A binder for this Rrf2 family transcriptional regulator from Planctomycetota has to fit a chemically mixed surface. The site is largely helical, with small nonpolar side chains scattered among hydroxyl groups, a histidine and charges of both signs. Covering it displaces water, so any polar group that becomes buried needs a new partner.

The target sequence is: MLSAKSQYACLAMLQLAQDYASGETVQVRRIAERHGIPSTFLVQILHELKRAGLATSTRGAAGGYRLSRPPADITLADVVDVFETADEPAECAAAQSPWGPAMHEVCCELSRARHERLQSVTLAELHERSAEGAEAMFYI

The starting design, a minibinder of 69 residues, is: MKKIKKFIKNLSKEERKELIEIAWDLVDEFESEQNKNGPDGDDSYWETDKGKAELFVLEIMEFLEELEQ

Backbone model:
């Protein structure tokens, strides 16, 4: 399960993705209010995204944030990896158990599968899923 | 910070909403003035005078958001 911080980061990045083609920057307040993200979390998230090279900011009265590259070139894994360490299980938690190695292997397989799934989704694709979700309501 | 939070608790709801607007104006100013192009890959921003001032404003805003519930 994604942490709350990772989920907020994905929502902020989706807002930046929505405005990417127009070339508009997005102010912090708009992101916070539109997506219900606590302001303290959001400012810190945006600074970490900028530090990671996923977002940039501009100076001046028209200042705000935007994506560093097209939404199609950014995966959910790119965003989540900024805020979460890889889910590699601690090796020694069950070192004395005869089943420790088997459990470690299962945990590694789950961690790899999760990361591969996150890598398979771009911000552009996720943005499209939201539009498809709205259309899907017509096909009940 | 304790004295400021006590003062804020004694404000009306309308006065606290005005303070939220002022706090956002300050955050916008902080974000527009010292933000640098490219990766600002340095945790030291939050240790600068500007970063500390922004954190102070953000703490006030967080408290105001808590009171709005």
């Amino acid at each position: 399960m994604l942490s709350a911080k990772s989920q907020y980061a994905c929502l902020a990045m989706l807002q930046l993705a929505q405005d990417y083609a127009s070339g508009e920057t997005v102010q912090v307040r708009r992101i916070a209010e539109r997506h219900g993200i606590p302001s303290t979390f959001l400012v810190q998230i945006l600074h970490e995204l900028k530090r990671a090279g996923l977002a940039t900011s501009t100076r001046g009265a028209a200042g705000g944030y935007r994506l560093s590259r097209p939404p199609a070139d950014i995966t959910l894994a790119d965003v989540v990896d900024v805020f979460e360490t890889a889910d590699e299980p601690a090796e020694c938690a069950a070192a004395q158990s005869p089943w420790g190695p088997a459990m470690h292997e299962v945990c590694c397989e789950l961690s790899r599968a999760r990361h591969e799934r996150l890598q398979s989704v771009t911000l552009a694709e996720l943005h499209e899923r939201s539009a498809e979700g709205a259309e899907a309501m017509f096909y009940i | 910070m304790k004295k400021i939070k006590k003062f804020i608790k004694n404000l009306s709801k309308e006065e606290r909403k005005e303070l939220i607007e002022i706090a956002w104006d300050l955050v916008d100013e902080f974000e527009s003035e010292q933000n640098k192009n490219g990766p600002d890959g340095d945790d030291s921003y939050w240790e600068t005078d500007k970063g500390k001032a922004e954190l102070f404003v953000l703490e006030i805003m967080e408290f105001l958001e808590e009171l709005e519930q």

Every structure and outcome here is computed from a model of the interface, not measured. Each trial changes the best binder so far, called the incumbent, and is compared with it.

Trial 1 makes the change L58Y, which in this model appears to leave the binder worse at binding the target. In the binder's fourth helix, L58 rests against target V43 while its backbone hydrogen bonds to target T40. The tyrosine variant cannot be placed reliably, so it is only an inference that the larger ring fits poorly here. The starting design remains the incumbent.

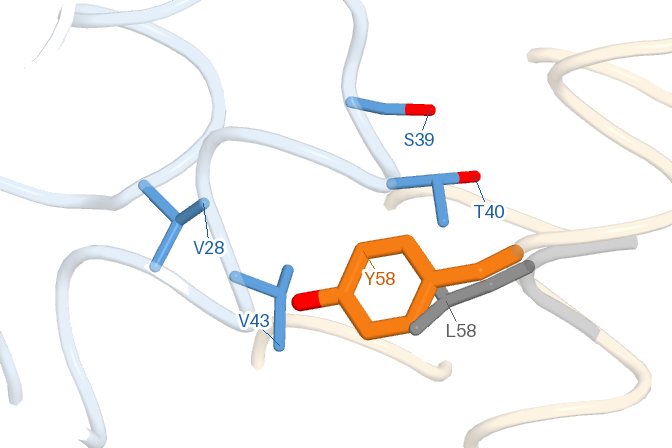
L58Y is laid onto the earlier pose beside target V28, S39, T40 and V43, with the old side chain gray, the new one orange and target residues blue. Here and below, any dashes link polar atoms that lie close in one sampled model; some don't hold up in repeat predictions, and the text doesn't count them.

Trial 2 tests E31D, and the predicted binding outcome against the incumbent is a loss. From the binder's second helix, E31 lies against target H47 and hydrogen bonds to both it and target Y65. Aspartate keeps the charge but is one carbon shorter, and may fall short of these partners, although the variant gives no dependable pose to confirm this. E31 stays.

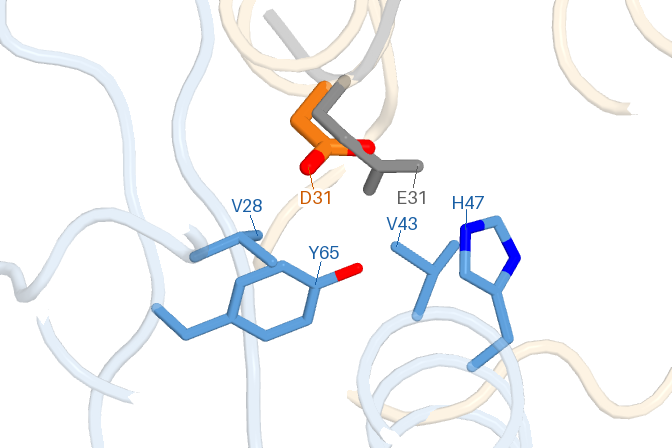
E31D is overlaid on the earlier pose near target V28, V43, H47 and Y65.

Trial 3 introduces E62D, which on this prediction would make binding stronger. E62, in the binder's fourth helix, only grazes target T40. D62 settles against target P38 and S39 and hydrogen bonds to the backbone and side chains of S39 and T40. These two residues begin a target helix, where exposed backbone NH groups welcome a carboxylate, and the shorter acid seems to present it at a suitable distance.

Elsewhere, binder L55 comes to rest on target Q44, binder M61 and E65 lose their hold on target S39, and E65 ends up near the similarly charged target E33. E62D is carried forward.

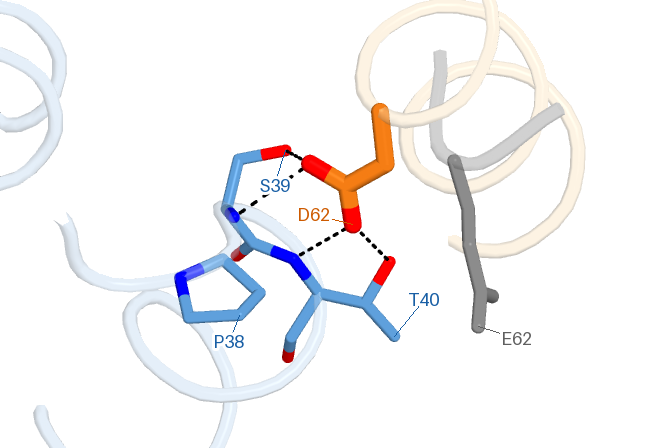
E62D is shown with target P38, S39 and T40.

In trial 4, with Y45R in place, the target is predicted to be engaged far worse than by the incumbent. Y45, in the binder's third helix, lies against target H47. The arginine variant has no trustworthy placement, but a flexible cation is plausibly a poor substitute for a flat ring beside the histidine. The tyrosine is kept.

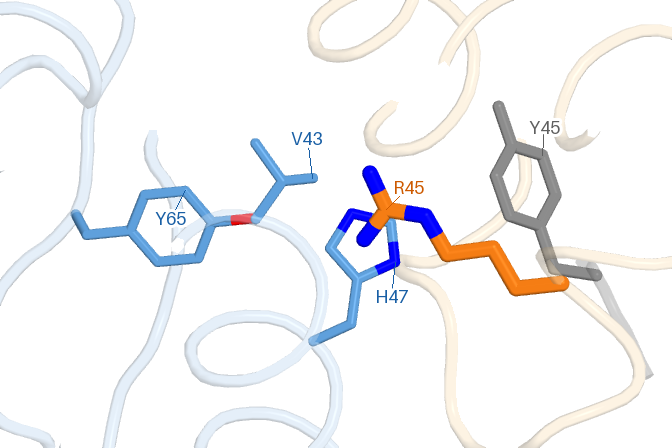
Y45R is laid onto the earlier pose beside target V43, H47 and Y65.

Trial 5 combines E21A and W46T, and modelled recognition of the target is far poorer than in the incumbent. E21, in the binder's second helix, forms a salt bridge with target R29, while W46, in the third, covers target V43, Q44 and H47. The variant gives up both a charge and a broad ring, and its position on the target is uncertain. Either loss could be responsible, and neither change is kept.

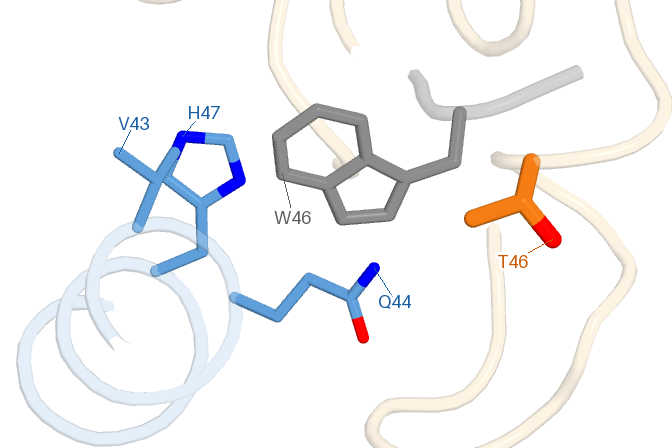
W46T is shown with target V43, Q44 and H47.

Trial 6 makes the change Q34Y, and in this model the binder appears better at binding the target. Q34, in the binder's second helix, hydrogen bonds to target H47, whereas Y34 packs against it, suggesting that a ring serves better here than an amide. Nearby shifts may also contribute: the backbone of binder G38 gains a hydrogen bond to target K50, and binder N35 lets go of target T58 and R59. Q34Y joins the incumbent.

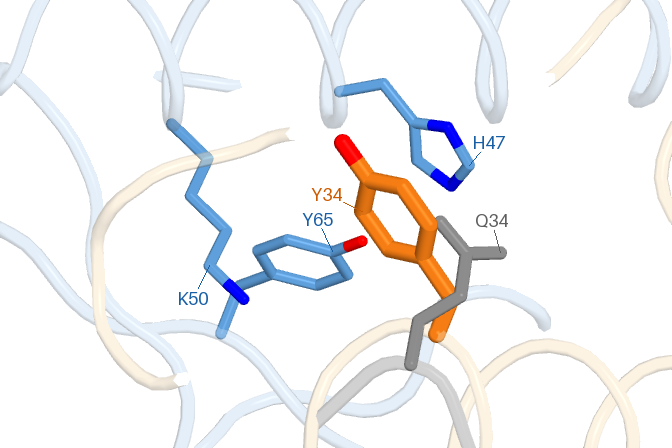
Q34Y is shown with target H47, K50 and Y65.

Trial 7 tests G38Y, and the computed binding outcome against the incumbent is a wash. This binder loop residue hydrogen bonds to target K50 through its backbone, which tyrosine does just as glycine did. The ring finds no partner, and a regained hydrogen bond from the backbone of binder L58 to target T40 brings no evident benefit. G38 stays.

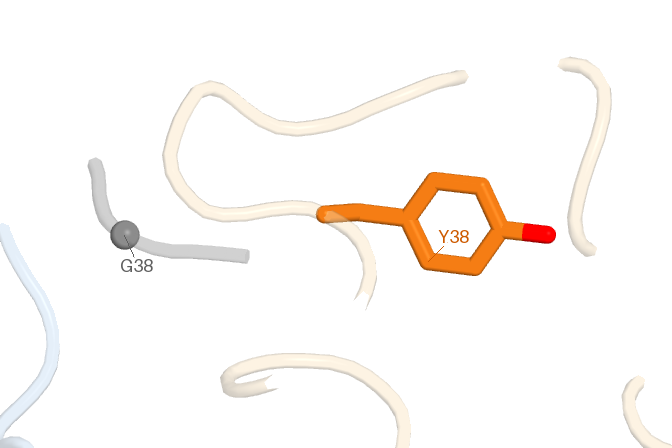
G38Y is shown with the old binder laid onto the new pose and no target residue near enough to draw.

Trial 8 introduces E59K, which on this prediction would leave binding about the same. Either side chain, projecting from the binder's fourth helix, merely brushes target T40. Reversing a charge probably matters little when its only contact is faint and uncharged. The incumbent stands.

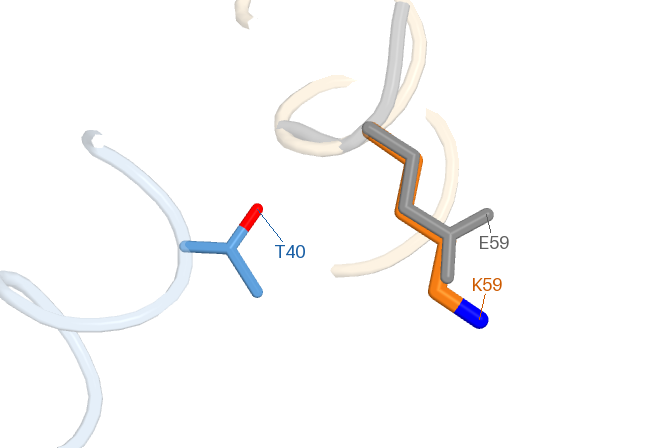
E59K is shown beside target T40.

In trial 9, with W24Q in place, the target is expected to be engaged much worse than by the incumbent. From the binder's second helix, W24 spreads across target V28, R29, A32 and S39. Glutamine is smaller and more polar and presumably cannot cover that patch, though the model settles on no clear arrangement for it. W24 is retained.

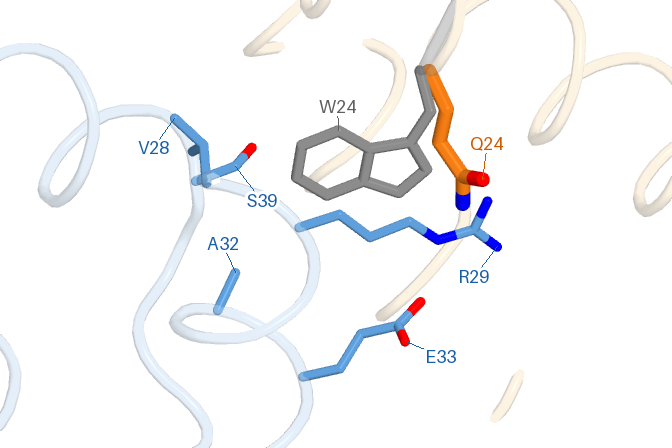
W24Q is overlaid on the earlier pose among target V28, R29, A32, E33 and S39.

Trial 10 pairs I20K with M61L, and predicted recognition of the target is improved over the incumbent. In the binder's second helix, I20 only skims target R29, while K20 makes a salt bridge with target E33. In the fourth helix, methionine and leucine at position 61 both have marginal contact with target S39. The new charge pair is the likelier explanation, but neither change is tested alone. Both are carried forward.

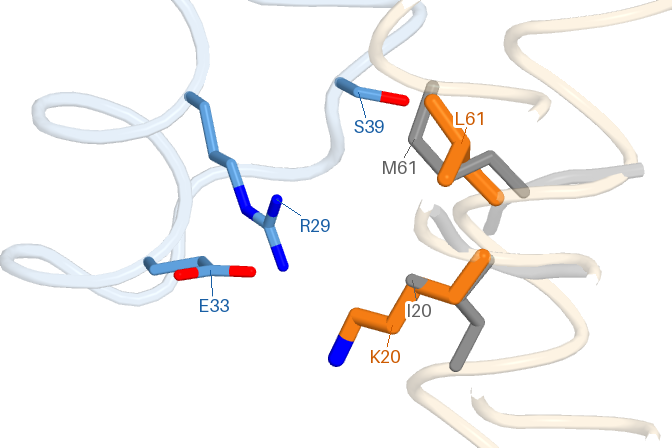
I20K and M61L are shown with target R29, E33 and S39.

Trial 11 makes the change D62L, which in this model appears to leave the binder far worse at binding the target. Leucine is branched like aspartate, but its side chain cannot accept the hydrogen bonds that binder D62 shares with target S39 and T40. No reliable complex emerges. Together with the glutamate result, this suggests that the position needs both polar chemistry and a short reach. D62 stays.

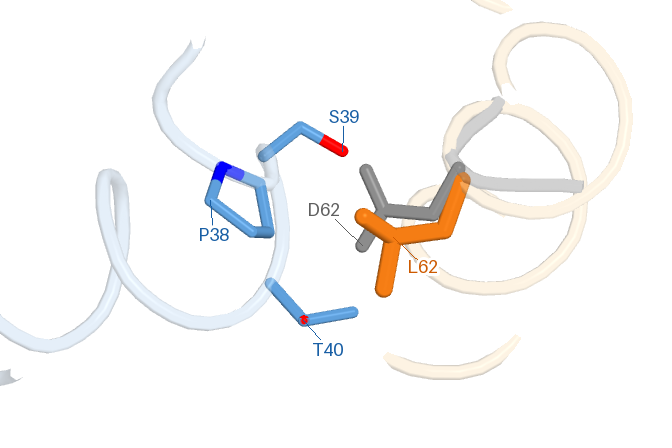
D62L is laid onto the earlier pose beside target P38, S39 and T40.

Trial 12 tests K50N in the binder's fourth helix, and the predicted outcome is neither gain nor loss against the incumbent. Neither lysine nor asparagine keeps a consistent contact with the target, which probably explains the indifference. The change is not kept.

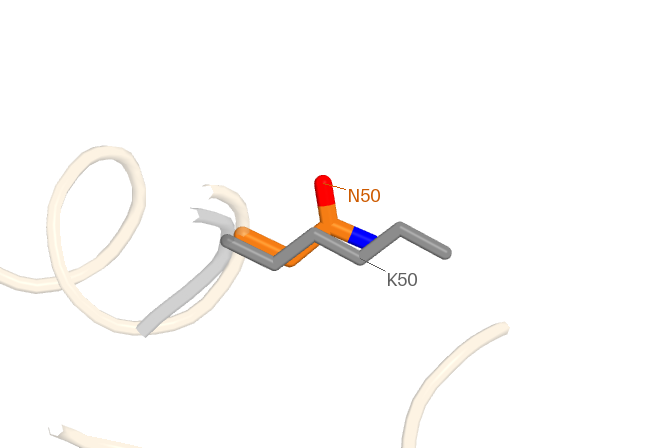
The binder's K50N is shown with no target residue close enough to draw.

Trial 13 introduces E31I, which on this prediction would make binding much weaker. Binder I31 does find packing, against target V28, G63 and Y65, but the hydrogen bonds to target H47 and Y65 disappear. Binder Y45 also loses contact with target H47, and binder K20 comes near the positive charge of target R29. Since aspartate also fared worse, the position seems to call for both the carboxylate and the length of glutamate. E31 remains.

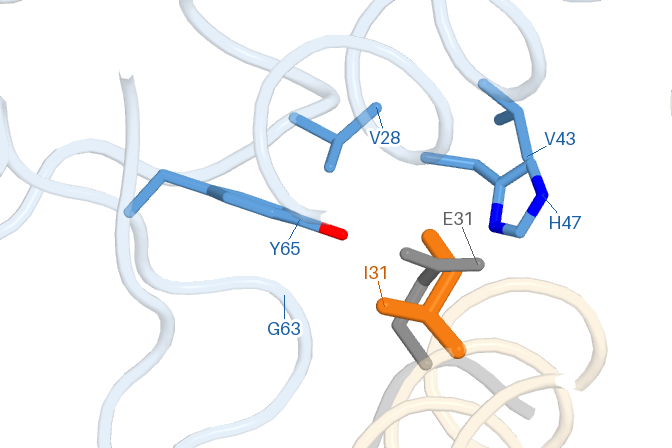
E31I is shown with target V28, V43, H47, G63 and Y65.

In trial 14, with N10K and E21D in place, the target is predicted to be engaged about as well as by the incumbent. Position 10, in the binder's first helix, has no lasting target contact in either form. Binder D21 keeps the salt bridge that E21 makes with target R29, perhaps because the long arginine can adjust to a shorter partner. Neither change is adopted.

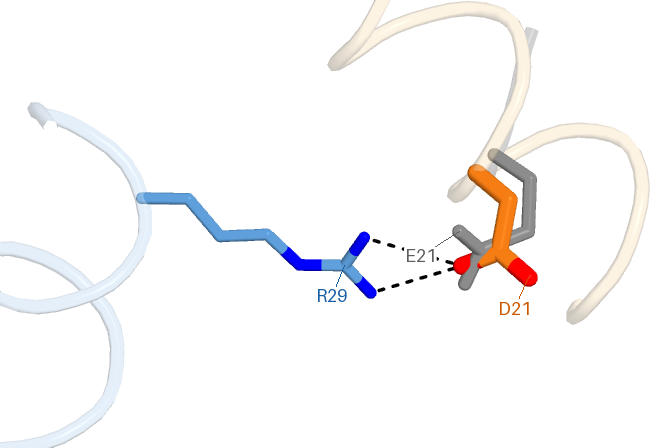
E21D is shown beside target R29.

Trial 15 combines E21Q and L55A, and computed recognition of the target is far poorer than in the incumbent. Glutamine removes the charge that pairs with target R29, and alanine trims a leucine in the binder's fourth helix that lightly touches target T40 and Q44. The variant's placement is unresolved. Both trials that neutralize position 21 fare badly, which points toward the salt bridge, but each carries a second change. The incumbent is retained.

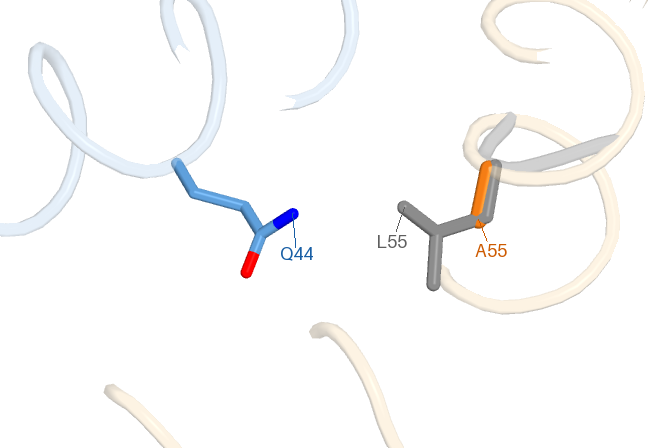
L55A is laid onto the earlier pose beside target Q44.

Trial 16 pairs D28K with S32D, and in this model the binder appears no better or worse at binding the target. Both sit in the binder's second helix. Position 28 trades faint contact with target Q27 and A62 for a hydrogen bond to the backbone of target G60. Where binder S32 hardly reaches target G63, D32 leans on target R59, hydrogen bonds to it through its own backbone, and also bonds to the G60 backbone. The added contacts do not explain the flat result, and neither change is kept.

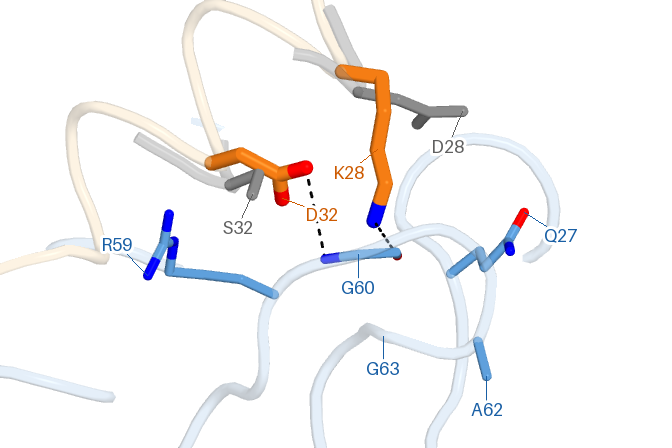
D28K and S32D are shown with target Q27, R59, G60, A62 and G63.

The best design overall is the incumbent from trial 10, carrying I20K, Q34Y, M61L and E62D. It is predicted to bind far better than the start, and its interface is modelled with confidence.

Its sequence is: MKKIKKFIKNLSKEERKELKEIAWDLVDEFESEYNKNGPDGDDSYWETDKGKAELFVLEILDFLEELEQ

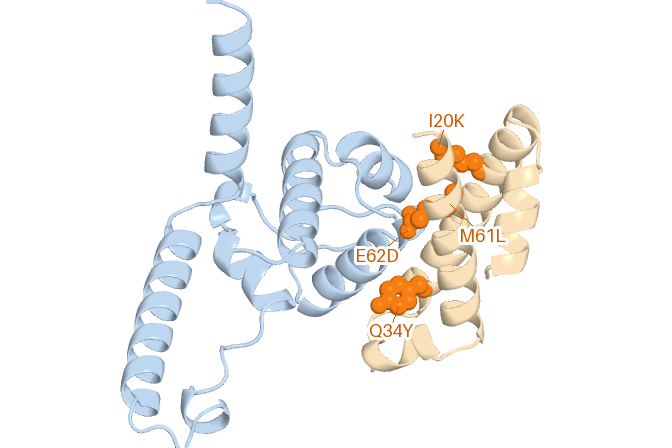
The whole final complex is shown with the target pale blue, the binder pale orange and the side chains that differ from the start as orange spheres.

The predictions favor a binder that combines aromatic packing with precisely placed acids. W24 covers the patch around target V28 and A32, while Y34, Y45 and W46 gather around target H47, and leucine suits binder position 58 better than tyrosine beside target V43. Acid length is specific to each position: a short aspartate at 62 for target S39 and T40, and a longer glutamate at 31 for target H47 and Y65.

The favored design also pairs binder K20 with target E33 and an acid at 21 with target R29, where either length appears acceptable. The evidence for these two positions and for W46 comes from paired changes, and the salt bridge from binder D43 to target R51 is untested. The predictions argue against replacing the interface rings with flexible or small polar side chains, or the hydrogen-bonding acids with hydrocarbons, and they offer little reward for a new side chain that scarcely reaches the target.